Substitutions in a nanobody designed against a bacterial HPr family protein

The target is an HPr family phosphocarrier protein from Bacillaceae.

Target sequence: MEKEIVNKDKTKVIKALRKKGEKIFQMIRKNIVVQHKRGLQAQVAAEFVRTTSLFTSDISILKEGKIVSGKSIMGVMCLAIRKGEGITLIADGIDEQKAIGILDEFLS

Starting nanobody, numbered sequentially rather than by an antibody scheme: QVQLQESGGGLVQAGGSLRLSCAASGTGFIILASGWYRQAPGKEREFVATIRLSGRIKYADSVKGRFTISRDNAKNTVYLQMNSLKPEDTAVYYCAVYTINTRGDNELSNYWGQGTQVTVSS

Predicted structure:
Amino acid sequence: MEKEIVNKDKTKVIKALRKKGEKIFQMIRKNIVVQHKRGLQAQVAAEFVRTTSLFTSDISILKEGKIVSGKSIMGVMCLAIRKGEGITLIADGIDEQKAIGILDEFLS
Amino acid sequence: QVQLQESGGGLVQAGGSLRLSCAASGTGFIILASGWYRQAPGKEREFVATIRLSGRIKYADSVKGRFTISRDNAKNTVYLQMNSLKPEDTAVYYCAVYTINTRGDNELSNYWGQGTQVTVSS
């Protein structure tokens, strides 16, 4: 009956739910080429995770079809990110915009 | 493209239980969040429950303690166990997923299922 109306209005539904303090289907992401000299390994990975842990938002890193928590040192290390490699940061939470901005600066 | 298939709806007496399933098919995506919404006749669609990739779960107050959301990541399937059903739970239940494309530009997308009817009789 009205199934096509539901698909056309999904952006409105997401905004309304977010306004009520329910963050369900709206996240932000940013594609980043890592410029840090040592990539995102060892001590740099530890500093990165310390930084991500300051945010309320869930933080995820996508690299080549693999996704890990940006708040997990083991997860970040498993991606073996090197300088010059592309990743996608995903932030989901009330401070998601701030998180993406600071983490982008960290990796640039 | 992601395609969603809901199942498990039907007619049940008050106090009964139903288990809804929503299977996502297709390739080239990762599900970042899944959820259930419902729309009763004459009302706007409302939030029921969500589960995020991180495992974080939220419920609407009206269903908390009676409904349980869960998922099977290997099958790209999200479930809604509905216990202690009331006539007020009568609605079309919609599955929704939020994905990231793993090919190309890593775009974020929302997908909705076609809905499954749940009818709770007195």
């Amino acid at each position: 009956m009205e199934k096509e109306i539901v698909n056309k209005d999904k952006t409105k539904v997401i905004k309304a739910l977010r306004k009520k303090g329910e963050k369900i289907f709206q996240m932000i992401r940013k594609n980043i080429v890592v410029q840090h000299k040592r990539g995102l390994q060892a001590q740099v990975a530890a500093e990165f995770v310390r930084t991500t842990s300051l945010f309320t938002s869930d933080i995820s890193i996508l690299k080549e079809g693999k996704i890990v928590s940006g708040k997990s040192i083991m997860g970040v290390m498993c991606l073996a990110i090197r300088k010059g490699e592309g990743i996608t940061l995903i932030a989901d939470g009330i401070d998601e915009q701030k998180a993406i901005g600071i983490l982008d600066e960290f990796l640039s | 493209q992601v395609q969603l298939q809901e199942s498990g709806g039907g007619l049940v007496q008050a106090g009964g239980s139903l288990r809804l399933s929503c299977a996502a098919s297709g390739t080239g995506f990762i599900i970042l969040a899944s959820g259930w919404y419902r729309q009763a006749p004459g009302k706007e669609r409302e939030f029921v429950a969500t589960i995020r990739l991180s495992g974080r779960i939220k419920y609407a107050d009206s269903v908390k303690g009676r409904f349980t959301i869960s998922r099977d990541n290997a099958k790209n399937t999200v479930y809604l166990q509905m216990n202690s059903l009331k006539p007020e739970d009568t609605a079309v239940y919609y599955c929704a997923v939020y994905t990231i494309n793993t090919r190309g530009d890593n775009e974020l997308s929302n997908y909705w299922g076609q809905g499954t009817q749940v009818t709770v009789s007195s």

All structures and binding changes described here are computed predictions, not measurements.

The first mutant changes Arg52 to Tyr and Lys58 to Tyr in CDR2, and Asn106 to Lys in CDR3. Arg52 forms a salt bridge with target Asp92, and Lys58 has no lasting partner. Asn106 lies against target Leu62 and hydrogen bonds to target Thr88 and, through the backbone, Arg29. Computed binding goes down sharply, and no reliable complex emerges. Tyrosine cannot supply arginine's charge, which may be part of the reason.

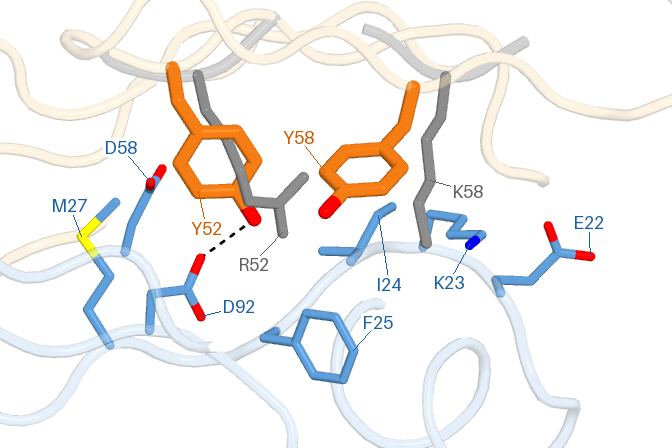
Arg52 to Tyr and Lys58 to Tyr, with old side chains gray, new ones orange, and target residues, including Phe25, Asp58 and Asp92, blue. Throughout, dashed lines are the polar contacts of just the one model drawn; the text follows the consensus of the predictions, so the two can differ.

The next mutant combines Arg52 to Lys, opposite target Asp92, with two CDR3 substitutions: Leu108 to Ile, against target Ile28 and Arg29, and Asn110 to Gln, at the edge of target Phe25. Predicted binding is weaker. Lys52 keeps the salt bridge and Gln110 hydrogen bonds to the backbone of target Glu22, but the binder shifts, Ile108 misses target Ile28, and binder Arg56 loses its bridge to target Asp92. Conserving charge may not be enough to conserve the surrounding network.

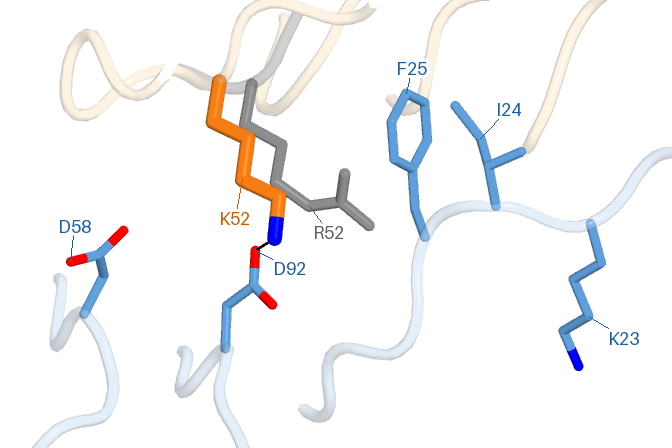
Arg52 to Lys, with target Phe25, Asp58 and Asp92.

Gly35 in CDR1 grazes target Phe25, Leu53 in CDR2 rests on target Ile67, and Ile100 in CDR3 contacts target Leu62 and Ile90. Changing Gly35 to Met, Leu53 to Tyr and Ile100 to His is expected to reduce affinity greatly. The binder's position becomes uncertain. Added bulk, or a polar ring between two aliphatic side chains, could be responsible.

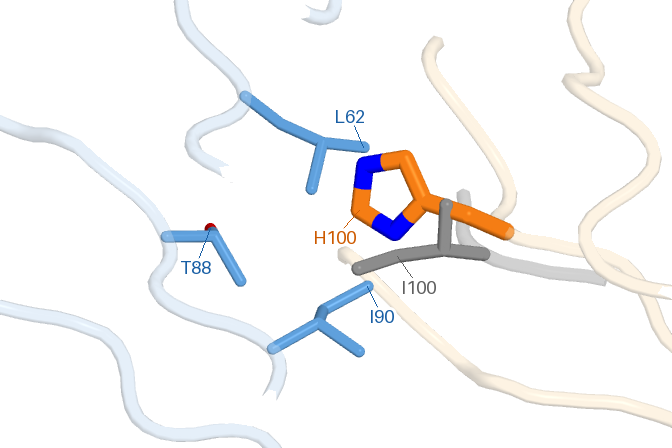
Ile100 to His, with target Leu62, Thr88 and Ile90.

Another mutant takes Ile30 to Thr, where CDR1 meets target Ile67, and Glu107 to Asp, where CDR3 forms a salt bridge with target Arg29. Predicted binding is reduced. Both contacts survive, so the cause is unclear, though threonine offers less nonpolar surface to an isoleucine.

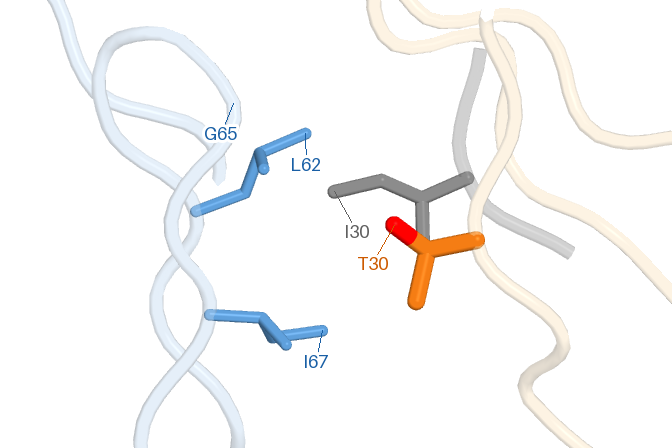
Ile30 to Thr, with target Leu62, Gly65 and Ile67.

Leu108 to Met and Asn110 to Asp alter the residue lying on target Ile28 and Arg29 and the one skimming target Phe25. Computed binding goes up, and this mutant becomes the best design so far. The binder repositions: Met108 also reaches target Met27, while Asp110 and binder Ala96 meet target Ile24. Broader coverage of this stretch probably helps, though the two substitutions cannot be credited separately.

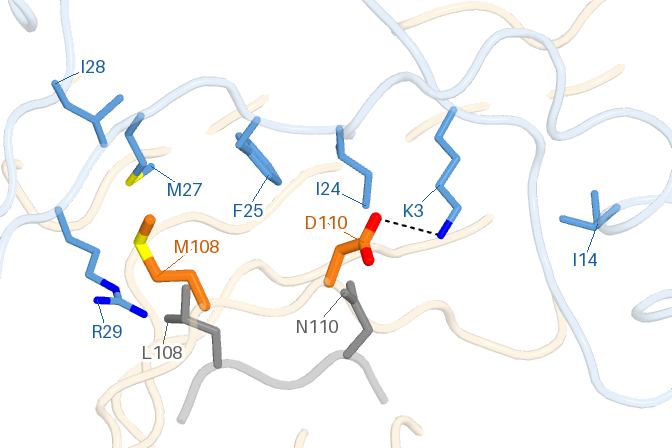
Leu108 to Met and Asn110 to Asp, with target Ile24, Phe25, Met27, Ile28 and Arg29.

On that background come Ser34 to Lys, Tyr98 to Met and Glu107 to Asp. Ser34 in CDR1 brushes target Phe25, Tyr98 in CDR3 covers target Phe25 and Met27, and Glu107 now only grazes target Arg29. Predicted binding is essentially unchanged, and the substitutions are not kept. In a shifted complex, Lys34 remains peripheral, Asp107 bridges to target Arg29, and Met98 keeps both of tyrosine's partners, suggesting that position 98 needs no ring.

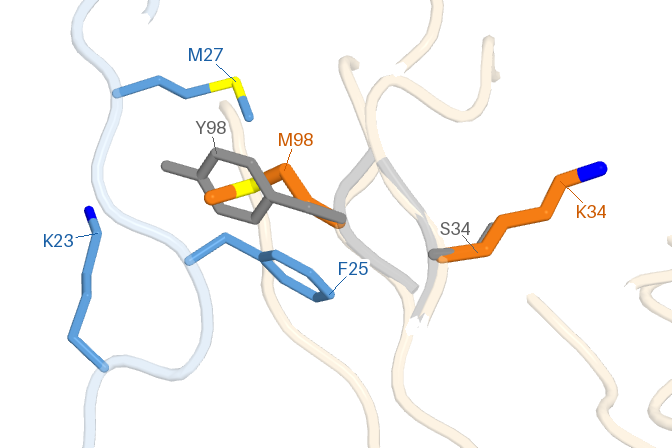
Tyr98 to Met and Ser34 to Lys, with the old binder laid onto the new pose, near target Lys23, Phe25 and Met27.

Leu32 in CDR1 sits on target Met27 and Ile90, and Thr102 in CDR3 on target Gly65. Changing Leu32 to Pro and Thr102 to Ile is expected to hurt badly. No dependable binding arrangement is found. Proline shortens the hydrophobic reach and constrains the backbone, either of which might unseat the loop.

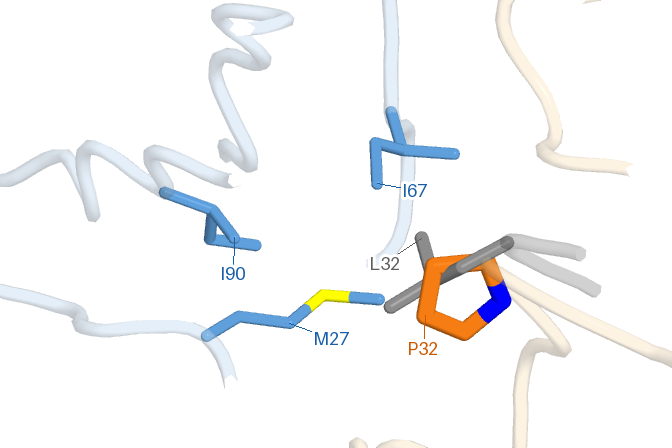
Leu32 to Pro, with target Met27, Ile67 and Ile90.

Asn106 to Ser is then paired with Met108 to Trp. The asparagine touches target Arg29, Leu62 and Thr88, and the methionine spans target Met27 to Arg29. Predicted binding is much weaker. Ser106 retains only the hydrogen bond to target Thr88. Trp108 keeps methionine's partners, but the binder moves and Asp110 leaves target Ile24. A shorter anchor beside a bulkier neighbor plausibly spoils the fit of CDR3.

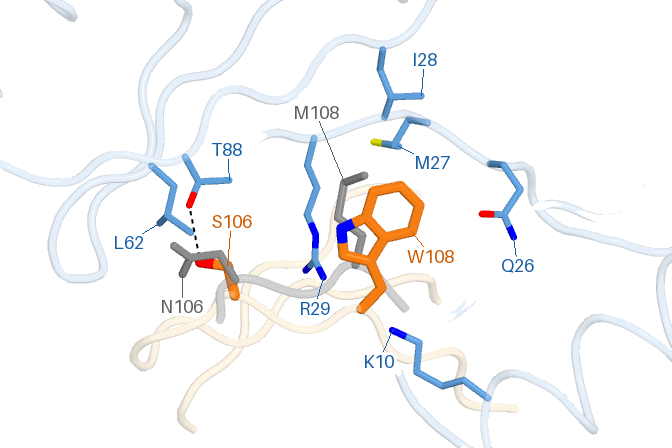
Met108 to Trp and Asn106 to Ser, with target Met27, Ile28, Arg29, Leu62 and Thr88.

The following mutant changes Tyr98 to Lys, over target Phe25 and Met27, and returns Met108 to Leu, along target Met27 to Arg29. Predicted binding is improved, making this the best design so far. Both residues keep their predecessors' partners, and binder Asn106 adds packing against target Thr88. Lysine's methylene chain can cover nonpolar surface while its charge stays solvated, but the contacts do little to explain the gain.

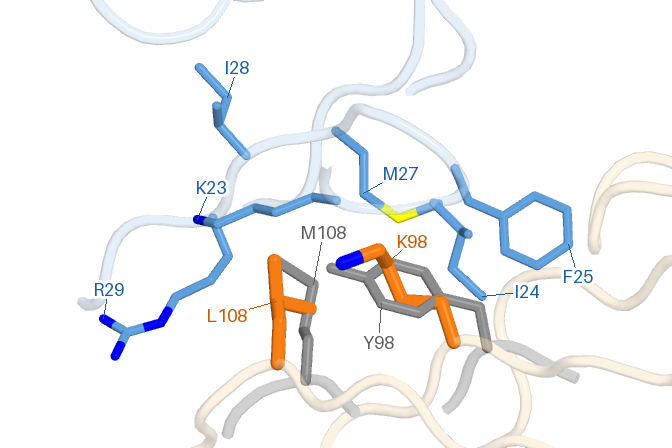
Met108 to Leu and Tyr98 to Lys, with target Phe25, Met27, Ile28 and Arg29.

Three substitutions follow: Thr50 to Asp in CDR2, against target Phe25; Val97 to Ala in CDR3, marginally near target Ile24 and Phe25; and Thr102 to Asn, against target Gly65. Together they are expected to enhance affinity, and all three enter the best design so far. Asp50 stays on target Phe25 and Ala97 remains marginal. Asn102 adds contact with target Leu62 and a hydrogen bond to the Gly65 backbone. That bond is a plausible, though unisolated, source of the gain, which comes even as Leu108 leaves target Met27 and Ile28 and Asp105 loses a backbone bond to target Asn31.

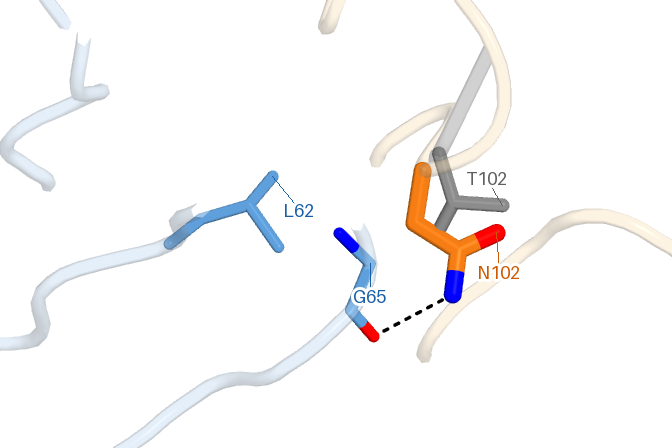
Thr102 to Asn, with target Leu62 and Gly65.

Next come Leu32 to Thr, on target Met27 and Ile90; Asn106 to Leu, beside target Arg29, Leu62 and Thr88; and Glu107 to Tyr, at the salt bridge with target Arg29. Computed binding drops steeply. Thr32 falls short of target Ile90, Leu106 keeps only the backbone bond, and Tyr107 lies on the arginine without pairing charges. Binder Asn102 also loses its hydrogen bond. The new side chains seem unable to replace the lost polar interactions.

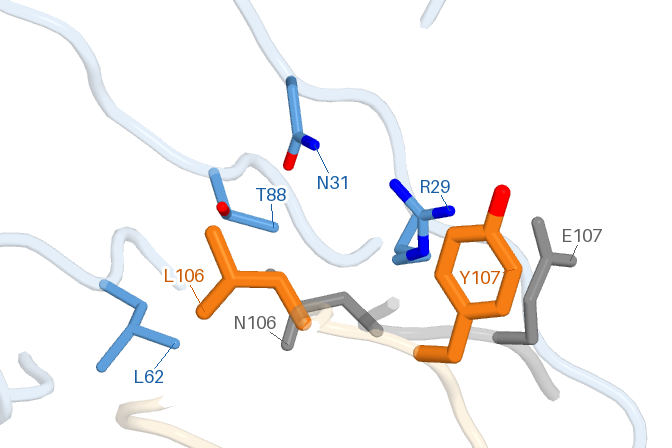
Asn106 to Leu and Glu107 to Tyr, with target Arg29, Asn31, Leu62 and Thr88.

In CDR3, Asp105 lightly touches target Asn31, and Asp110 skims target Gly21 and Ile24. With Asp105 to Pro and Asp110 to Lys, predicted binding is greatly reduced. Neither new residue finds a steady partner, the binder shifts, and Asn102 loses target Leu62 and its bond to Gly65. Even peripheral residues may matter, through loop shape or charge.

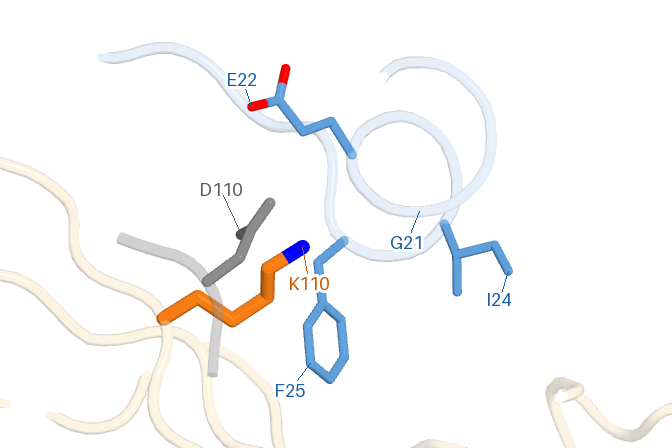
Asp110 to Lys, with target Gly21, Glu22, Ile24 and Phe25.

A further mutant carries Arg52 to Gln, Asn106 to Ser and Tyr111 to Lys. Arg52 contacts target Phe25 and Asp92, Asn106 holds target Arg29, Leu62 and Thr88, and Tyr111 in CDR3 has no stable contact. The combination is expected to reduce affinity severely. Neutral Gln52 forms no salt bridge, Ser106 keeps only its backbone bond, Lys111 stays unengaged, and binder Ile100 leaves target Ile90. Weakening two separate anchors probably outweighs the few contacts gained elsewhere.

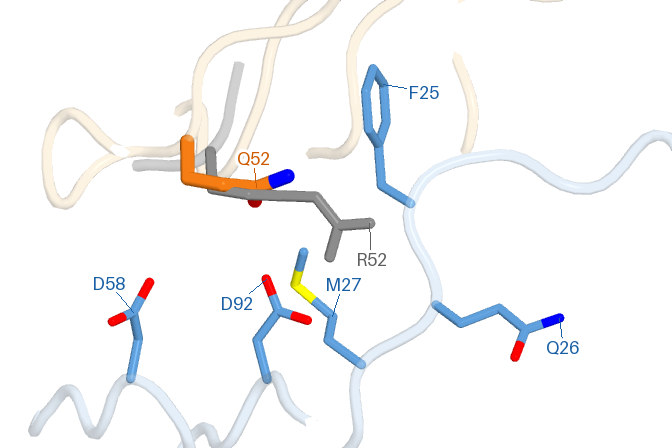
Arg52 to Gln, with target Phe25, Met27, Asp58 and Asp92.

Asn106 to Gly removes the side chain facing target Leu62 and Thr88, while Leu108 to Val shortens the one on target Arg29. Predicted binding is far weaker. Both positions still touch target Arg29, but Gly106 reaches nothing else, binder Glu107 loses its salt bridge, and Asn102 its hydrogen bond. The asparagine side chain may therefore help organize the whole loop.

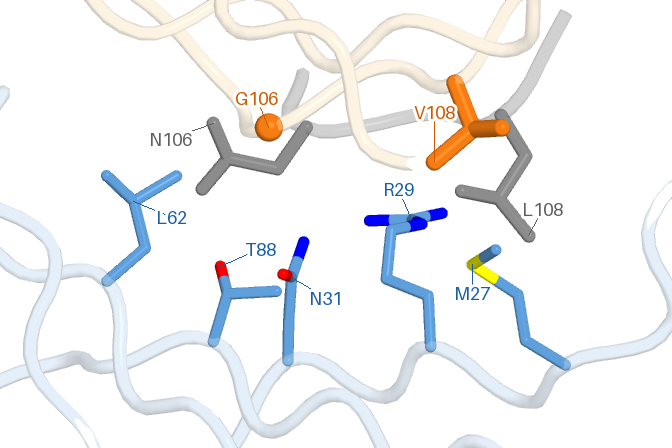
Asn106 to Gly and Leu108 to Val, with target Arg29, Leu62 and Thr88.

Arg52 pairs with target Asp92, its CDR2 neighbor Arg56 with target Asp58 and Asp92, and Leu108 rests on target Arg29. On changing Arg52 to His, Arg56 to Leu and Leu108 to Pro, computed binding falls heavily. The complex no longer has a trustworthy geometry. Depriving the acidic patch of both arginines is a likely cause, and proline may also distort CDR3.

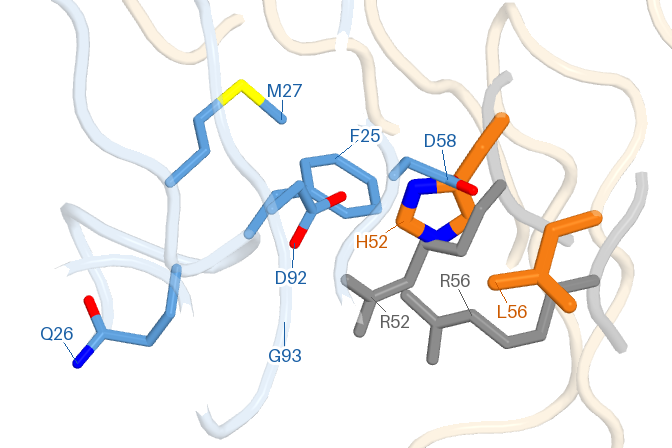
Arg52 to His and Arg56 to Leu, with target Phe25, Asp58, Asp92 and Gly93.

Leu53 to Phe, on target Ile67, is combined with Ala97 to Trp, at the margin of target Phe25, and Tyr111 to Ser, away from any steady contact. These substitutions are expected to hurt. The contacts stay the same and offer no explanation, although neither added ring gains a new partner.

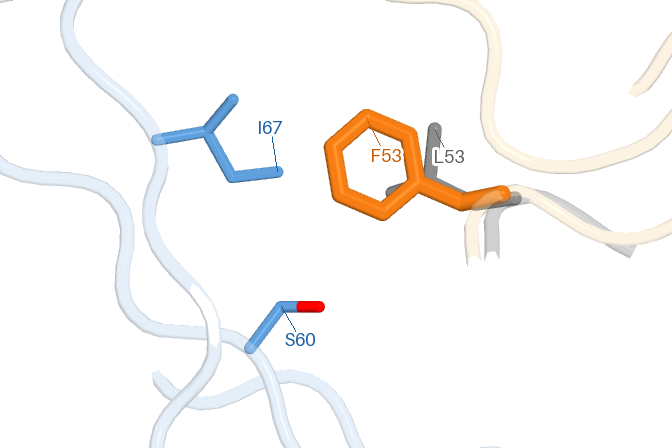
Leu53 to Phe, with target Ser60 and Ile67.

Lys98 to Arg and Leu108 to Met change the residues lying on target Phe25 and Met27 and on target Arg29, respectively. Predicted binding stays about level, so neither is kept. Arg98 adds a hydrogen bond to the backbone of target Phe25, and Met108 extends to target Met27 and Ile28. Extra contacts may be offset by the cost of ordering flexible side chains.

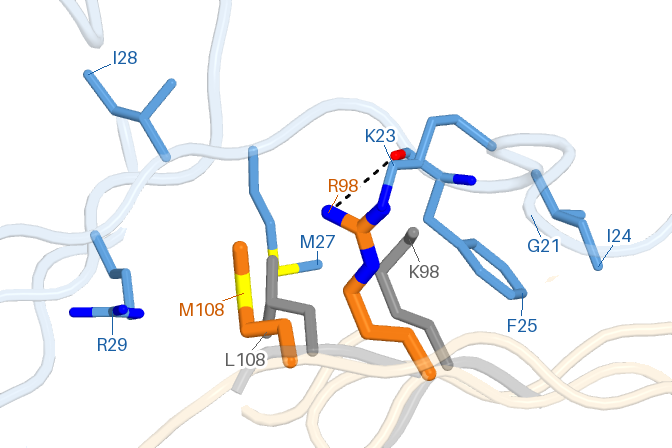
Lys98 to Arg and Leu108 to Met, with target Phe25, Met27, Ile28 and Arg29.

The best design overall carries Thr50 to Asp, Val97 to Ala, Tyr98 to Lys, Thr102 to Asn and Asn110 to Asp. Its interface is modelled with confidence, and its predicted binding is much stronger than that of the starting nanobody.

Final sequence: QVQLQESGGGLVQAGGSLRLSCAASGTGFIILASGWYRQAPGKEREFVADIRLSGRIKYADSVKGRFTISRDNAKNTVYLQMNSLKPEDTAVYYCAAKTINNRGDNELSDYWGQGTQVTVSS

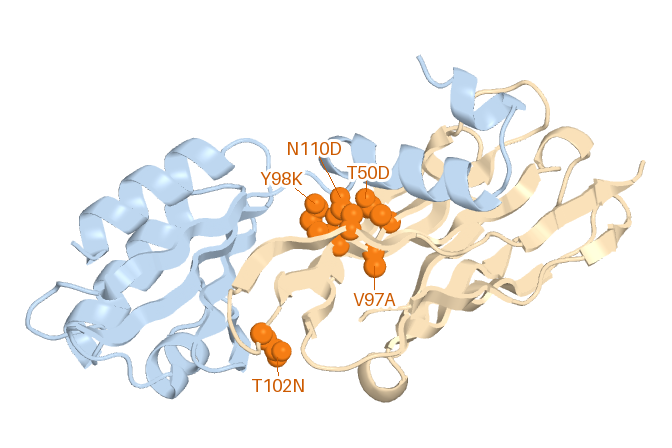
The final complex, with the target pale blue, the binder pale orange, and side chains that differ from the start as orange spheres.

The predictions favor a binder that covers this target's nonpolar surface and secures it with polar anchors, although every mutant combines substitutions and single-position preferences remain inferences. Aliphatic side chains suit the hydrophobic contacts: Ile30 and Leu53 on target Ile67, Leu32 on target Met27 and Ile90, and Ile100 on target Leu62 and Ile90. Target Phe25 is surrounded by binder positions 33, 50, 52, 96 and 98, where position 98 accepts a long, flexible chain such as lysine.

Target Asp58 and Asp92 favor the pair Arg52 and Arg56, supported by a hydrogen bond from binder Ser54. In CDR3, the predictions favor Asn102 against the target Gly65 backbone, Asn106 between target Arg29, Leu62 and Thr88, and an acid at 107 with leucine or methionine at 108 against target Arg29. Every mutant that replaces Arg52, Asn106 or Leu32 has weaker predicted binding, as does each with an aromatic residue at 53, a new proline in a contact loop, or lysine in place of Asp110, so these are the changes to avoid.